# Refining a helical minibinder against an oxidoreductase

The target was an oxidoreductase, or possibly one domain of it: MAIKPGRLGIGIIGAGKVGAVLGAALRGAGHTVVGVSAVSEASKERAELLLPGVPVLEVGDIVERSELVLLAVPDDALPGLVSGLGAMNAWQVGQLVAHTSGRFGTGVLAPVKAAGGIPLALHPAMTFTGMSLDLARLADASFGVTAEPAMLPIAQALVMEMGAEPVVIAEADRVLYHAALAHSANHMVTLVAQAAQILGDIGVEAPNQLLGPLLRAALENALTSGESALTGPVARGDMGTVAAHAAALREHALDTGASDIVDAYLAMSGVTASRAARRRLLSAEAYLGVQAALLPDGEPGTGLPGA

The starting binder had 71 residues: MTKEERRKKMREEIIKELKKNSKESKKTMKELKKIIKKSDLDKKEKKKIKLEIYSKYLKFAIKIIRRLRKG

The predicted pose of the binder on its target:
Amino acid sequence: MAIKPGRLGIGIIGAGKVGAVLGAALRGAGHTVVGVSAVSEASKERAELLLPGVPVLEVGDIVERSELVLLAVPDDALPGLVSGLGAMNAWQVGQLVAHTSGRFGTGVLAPVKAAGGIPLALHPAMTFTGMSLDLARLADASFGVTAEPAMLPIAQALVMEMGAEPVVIAEADRVLYHAALAHSANHMVTLVAQAAQILGDIGVEAPNQLLGPLLRAALENALTSGESALTGPVARGDMGTVAAHAAALREHALDTGASDIVDAYLAMSGVTASRAARRRLLSAEAYLGVQAALLPDGEPGTGLPGA
Amino acid sequence: MTKEERRKKMREEIIKELKKNSKESKKTMKELKKIIKKSDLDKKEKKKIKLEIYSKYLKFAIKIIRRLRKG
């Protein structure tokens, strides 16, 4: 196949939401996508839409034809796929092999390195729909990139060509990096769903419309001002309001038969109080009062003398 | 020499060639980034110039890797 000078022949392993979109972005930068693997009908349809004219091939054929192999597979499949291809002697000297996992660095690609290849880890820190809208979202996104120092400029260049911003993440920091993204973006989905459930349970017809402006402003303030944007009854030391919330949510848990909302509220309120106290937004007395308000009635709290 | 030893040696040569040229490229890249940062160009224009710099490096790296893979 005739590949343009200075451009890569790229194979996409996995036509899920991430692989198809990143393949399309690289093709838009002038690279050639030489093949894509897609097993389900949904992934075949996605590949046809986002990577028109790219043949659907078996994994081994893609690896054989590619100068860059992009592994966009689930985290639990990645080690076995890489080691299996290594056992078949499929990896090539000088071959670029990138994966899109947030959890793994380049260590998972040790069989590629052993074969003389060049491991890269390129994690898009964004939520994918698997549709062309994602291509526009890449311009606002960051990638967590990990590679050997001599290879980092290659990883950074690929990310820049996809329209995104590379952020270098050390191998040892990968798991904590991924946990930080999950703790913010993924747990926020759960938080919003829980709030919407409460509002729906009390008869609010369109909970997300009520919540939307509040949540967008809160998020913007948190990103701009950090913990100095902490607000609400916990951050103010409003023990009475906190106690009323905790009691109402415990009753709600009894009514629904599920405690996930109240458990999350109590845990996050306790952490919020601790962080507010560390930043001196909350006095030690107010902190202890808030912690006591989170406890069920009749449990020991701040009432112990001589403390 | 085993097949595994040949592959390791070839990879080391690729890394060596990329390192050999990266000191000069890194110095040029650092100077250009300083000029771009101090400019009155907007954020969109700065990103476009950074992309051009990184794309040129990628073309260079592809050339080196292809040469060494041939032989």

Two binder helices lay across a site combining the target's helix from Pro149 to Glu161 with loops around Gly6, Val93 and Gly116. All structures and binding changes here were computed rather than measured. Each round applied script-chosen substitutions to the current lead, the best binder so far.

## Round 1: L58P, I62V

The predicted effect of L58P and I62V was far weaker binding. Binder Leu58 had rested on target Ala157, and Ile62 on target Gly6, Arg7 and Leu8. The variant could not be placed reliably, possibly because proline disrupted the second helix. The starting design remained the current lead.

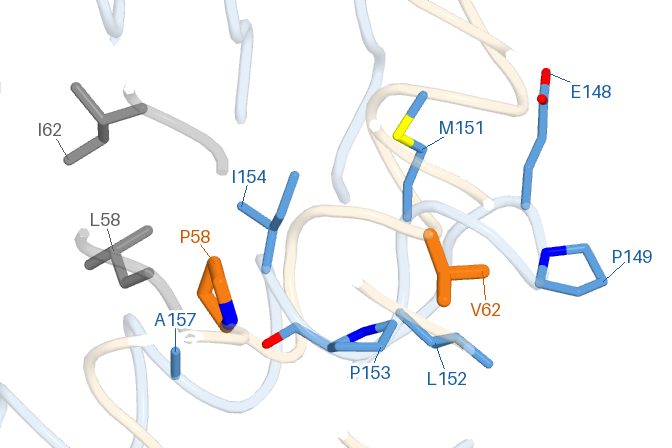
L58P and I62V overlaid on the earlier pose near target Ile154 and Ala157, with old side chains gray, new ones orange and target residues blue. Throughout, dashed lines are the polar contacts of just the one model drawn; the description keeps to bonds found in a majority of the models.

## Round 2: Y57L, K63E, R69K

Y57L, K63E and R69K were computed to favor binding. Binder Glu63 gained a hydrogen bond to the backbone of target Gly6, and binder Arg66 another to that of target Lys4. These may have helped outweigh the losses: binder position 57 left target Pro153 and Ile154, and Lys69 kept only the backbone bond to target Val93. All three substitutions were carried forward.

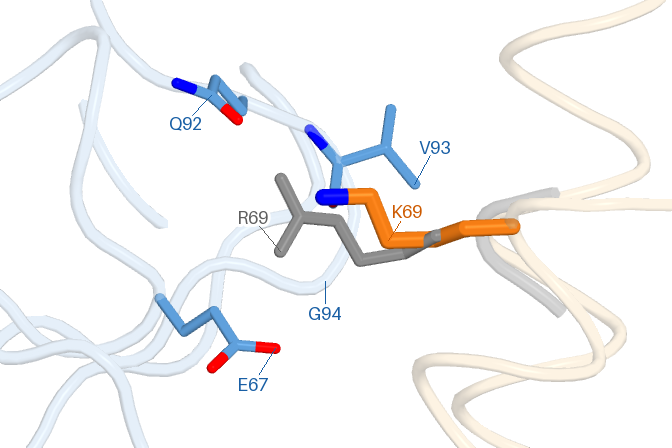
R69K beside target Gln92, Val93 and Gly94.

## Round 3: L18Y, I62H

With L18Y and I62H, the binder was expected to bind far less tightly. Binder Leu18 had touched target Met151 and Ile154, and Ile62 the target's Gly6 loop. Larger, more polar rings may fit these places poorly, but no dependable pose emerged to show it. Neither was kept.

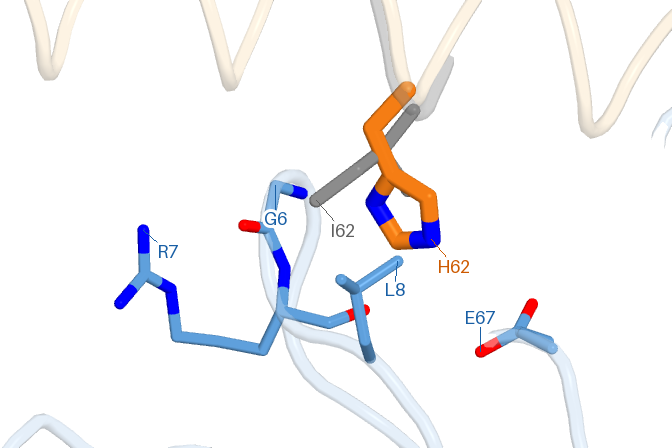
I62H beside target Gly6, Arg7 and Leu8.

## Round 4: L18S, S22A, E63D

The modelled effect of L18S, S22A and E63D was weaker binding. On the binder, the small Ser18 lost target Ile154, Ala22 lacked the hydroxyl that had bonded to the target backbone, and the shorter Asp63 no longer reached target Gly6. Any of these losses could have contributed, and the set was dropped.

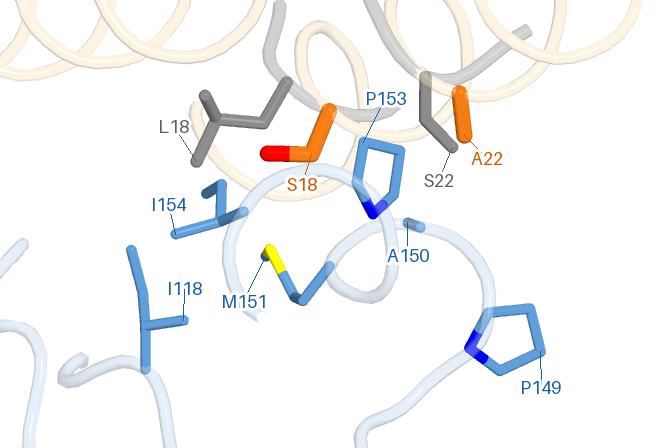
S22A and L18S near target Ala150, Met151 and Ile154.

## Round 5: N21L, K50R

For this target, N21L and K50R were predicted to be favorable. Binder Arg50 preserved the salt bridge to target Glu165 and also lay against target Met160, plausibly through arginine's longer reach. Leu21 made no lasting contact, but binder Leu57 settled onto target Pro153 and Ile154, and Leu58 onto target Leu158. This became the current lead.

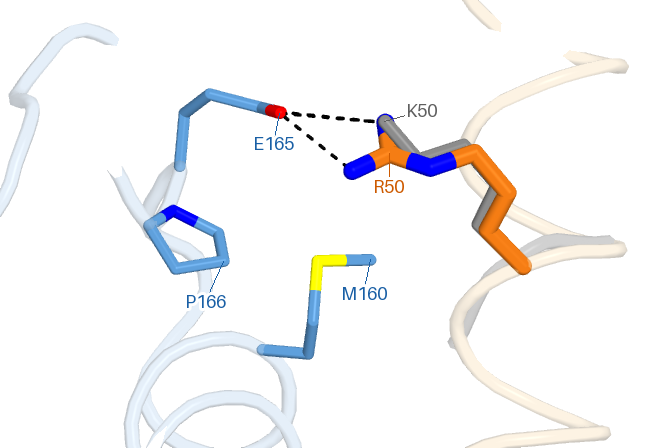
K50R beside target Met160 and Glu165.

## Round 6: M10I, R11Y

With M10I and R11Y, the binder was expected to bind about as tightly. Its positions 10 and 11 still met target Val93 and Gly116 respectively, suggesting that these contacts tolerate different side chains. The current lead stood.

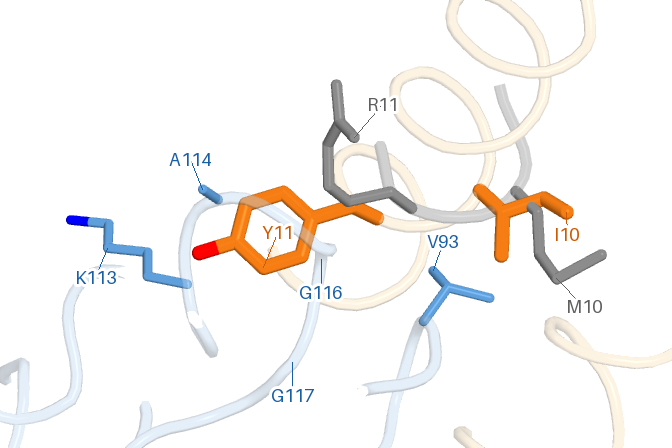
R11Y and M10I near target Val93 and Gly116.

## Round 7: K9I, K26E, F60E, K69R

K9I, K26E, F60E and K69R left predicted binding about the same. Binder position 26 lost a backbone hydrogen bond to target Pro149 while Arg69 added one to target Val93, perhaps an even trade. The other two positions made no consistent contact. None was retained.

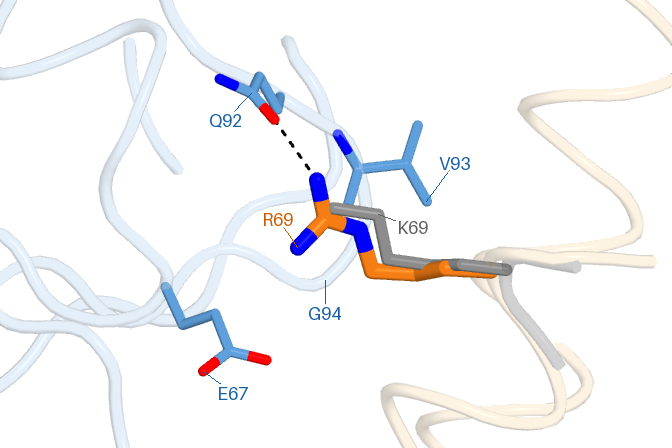
K69R beside target Gln92 and Val93.

## Round 8: R7V, L51I, I62M

R7V, L51I and I62M were computed to be unfavorable. Binder Val7 still met target Val93, but Ile51 lost target Glu161, and Met62 exchanged target Gly6 and Arg7 for Glu67. Flexible methionine may fit that loop less snugly than branched isoleucine. The variant was set aside.

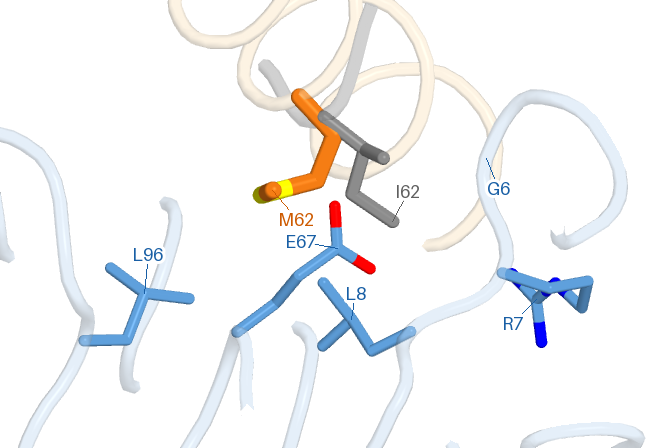
I62M among target Gly6, Arg7, Leu8 and Glu67.

## Round 9: I15Y, K19L, S55N, K59Y

With I15Y, K19L, S55N and K59Y, expected binding was roughly unchanged. All four positions kept their partners, while binder Tyr15 added a backbone bond to target Gly117 and Tyr59 reached target Pro5. Hydrogen bonds lost elsewhere, to target Ala150 and Gln92, may have cancelled these gains. The current lead stayed.

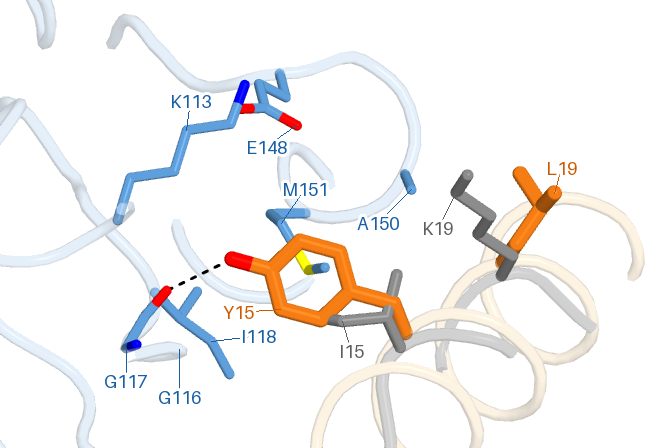
I15Y and K19L near target Gly117, Ala150 and Met151.

## Round 10: Y54I, L57M, K59E, I65E

The predicted effect of Y54I, L57M, K59E and I65E was much weaker binding. Binder Tyr54 had covered target Gln156, Ala157 and Met160, and Ile65 had touched target Gly94. Removing the ring or charging a nonpolar contact could be costly, but without a trustworthy pose the cause remained open. All four were discarded.

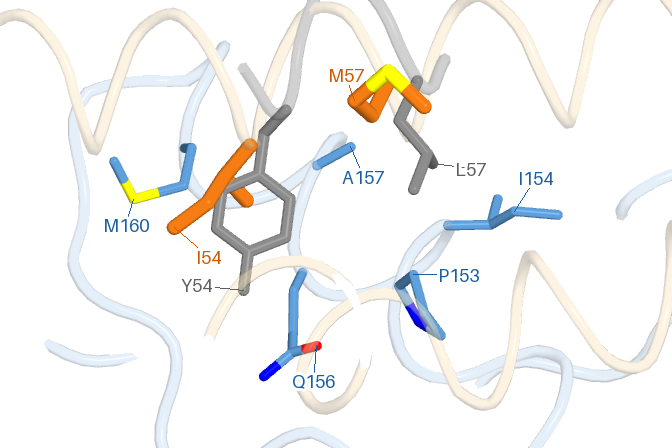
L57M and Y54I overlaid on the earlier pose near target Pro153, Ala157 and Met160.

## Round 11: R11Q, S22I, Y54V, K69T

R11Q, S22I, Y54V and K69T were modelled as unfavorable. Binder Val54 fell short of target Gln156, Ile22 lost target Ala150, and Thr69 lacked the hydrogen bond to target Gln92. Binder Leu57 also came away, so thinner coverage of the target helix was a plausible cause. The current lead held.

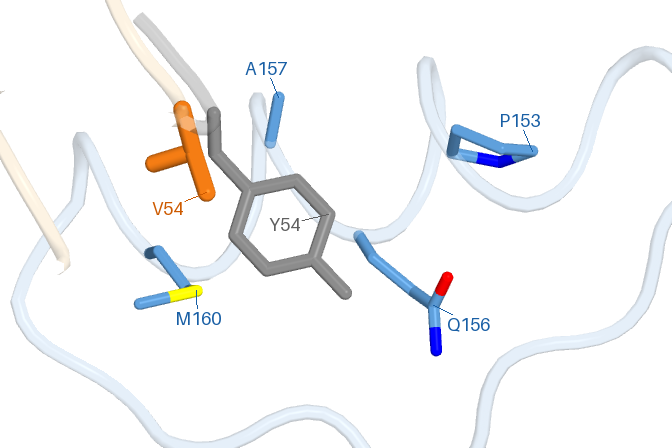
Y54V beside target Gln156, Ala157 and Met160.

## Round 12: Y54E, L58K, I65V

With Y54E, L58K and I65V, the binder was expected to hold far less tightly. No convincing pose was found. Binder Tyr54 and Leu58 had faced a largely nonpolar patch including target Ala157, Leu158 and Met160, where burying charges would probably be costly. Nothing was carried forward.

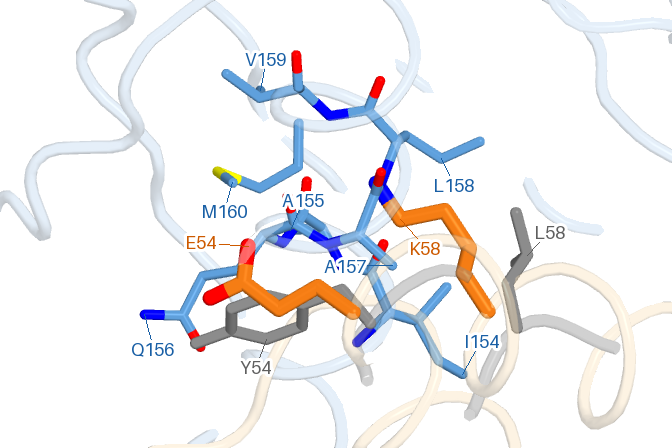
Y54E and L58K overlaid on the earlier pose near target Ala157, Leu158 and Met160.

## Round 13: R11Y, I15V, S22A, S25N

The computed effect of R11Y, I15V, S22A and S25N was stronger binding. Their contacts did not explain it: binder Tyr11 still met target Gly116, Val15 only grazed target Met151, Ala22 gave up a hydrogen bond to target Ala150, and Asn25 merely brushed target Pro153. All four entered the current lead.

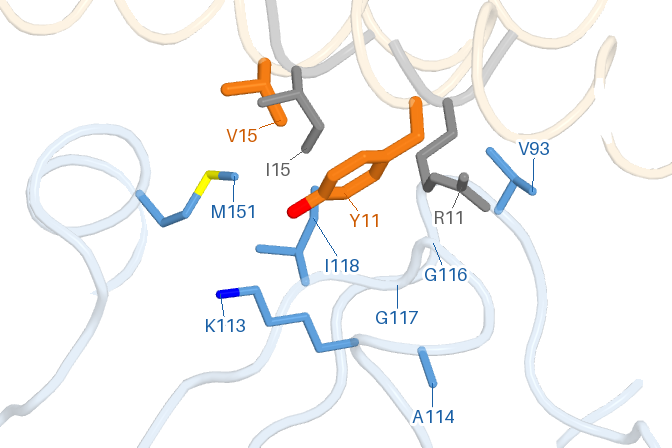
R11Y and I15V near target Gly116 and Met151.

## Round 14: L58F, E63P

L58F and E63P were predicted to be strongly unfavorable. Binder Phe58 extended to target Gly6 and Glu161, but Pro63 lost the bond to the target's Gly6 backbone, and neighboring binder Lys59 and Ala61 lost contacts too. Proline may have distorted the helix, or the ring may have crowded the interface. Both were dropped.

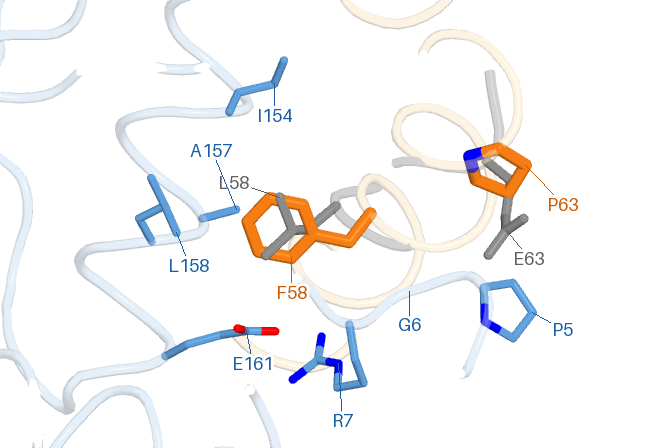
L58F and E63P near target Gly6, Leu158 and Glu161.

## Round 15: R7I, Y54W, S55A, I65A

With R7I, Y54W, S55A and I65A, the binder was expected to bind much less tightly. Binder Ile7 added target Ala115, and Trp54 preserved the aromatic packing but lost a hydrogen bond to target Gln156. Ala55 lost one to target Glu161, and Ala65 no longer reached target Gly94. These losses probably added up, and the variant was not kept.

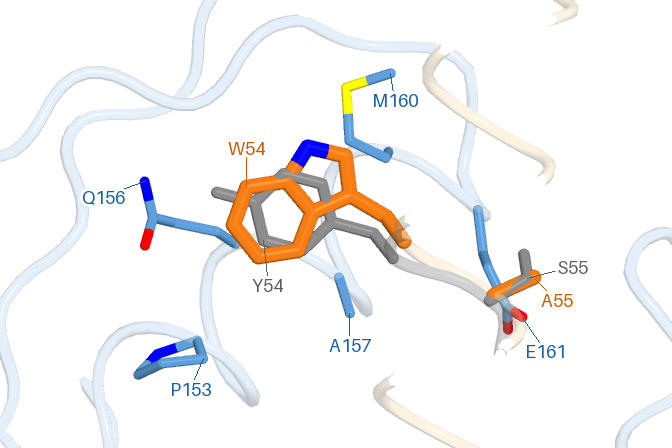
Y54W and S55A beside target Gln156, Met160 and Glu161.

## The final design

The best design came from round 13 and included the substitutions of rounds 2 and 5. It had a confidently modelled interface and was predicted to bind far better than the start.

Final sequence: MTKEERRKKMYEEIVKELKKLAKENKKTMKELKKIIKKSDLDKKEKKKIRLEIYSKLLKFAIEIIRRLKKG

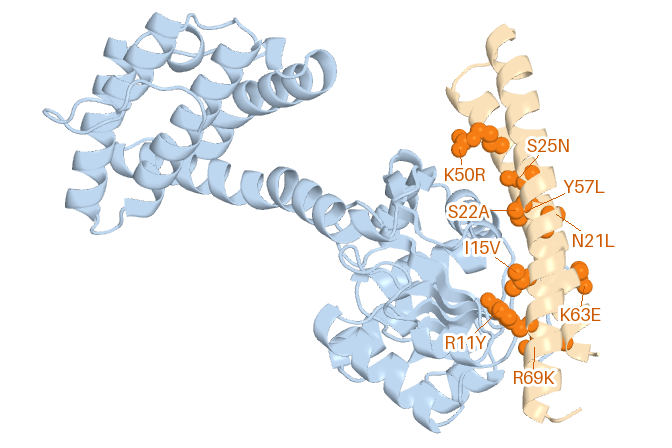
The final complex, with the target pale blue, the binder pale orange and side chains that differ from the start as orange spheres.

## What this target wants

The predictions favored a largely nonpolar face on the binder's second helix: Tyr54 and Leu58 against the target helix, with Ile62 and Ile65 against the target's Gly6 and Gly94 loops. Polar binder residues bordered it, with Arg50 paired to target Glu165, Ser55 to target Glu161, Glu63 to the target's Gly6 backbone and Arg66 to target Glu67. Binder position 69 appeared to accept lysine or arginine.

On the binder's first helix, they favored keeping Leu18 against target Met151 and Ile154, while positions 10, 11, 15 and 19 tolerated variety. They disfavored proline in the second helix, and variants that shrank, enlarged or charged the central packing residues. Because substitutions always came in groups, each single-position preference remains an inference.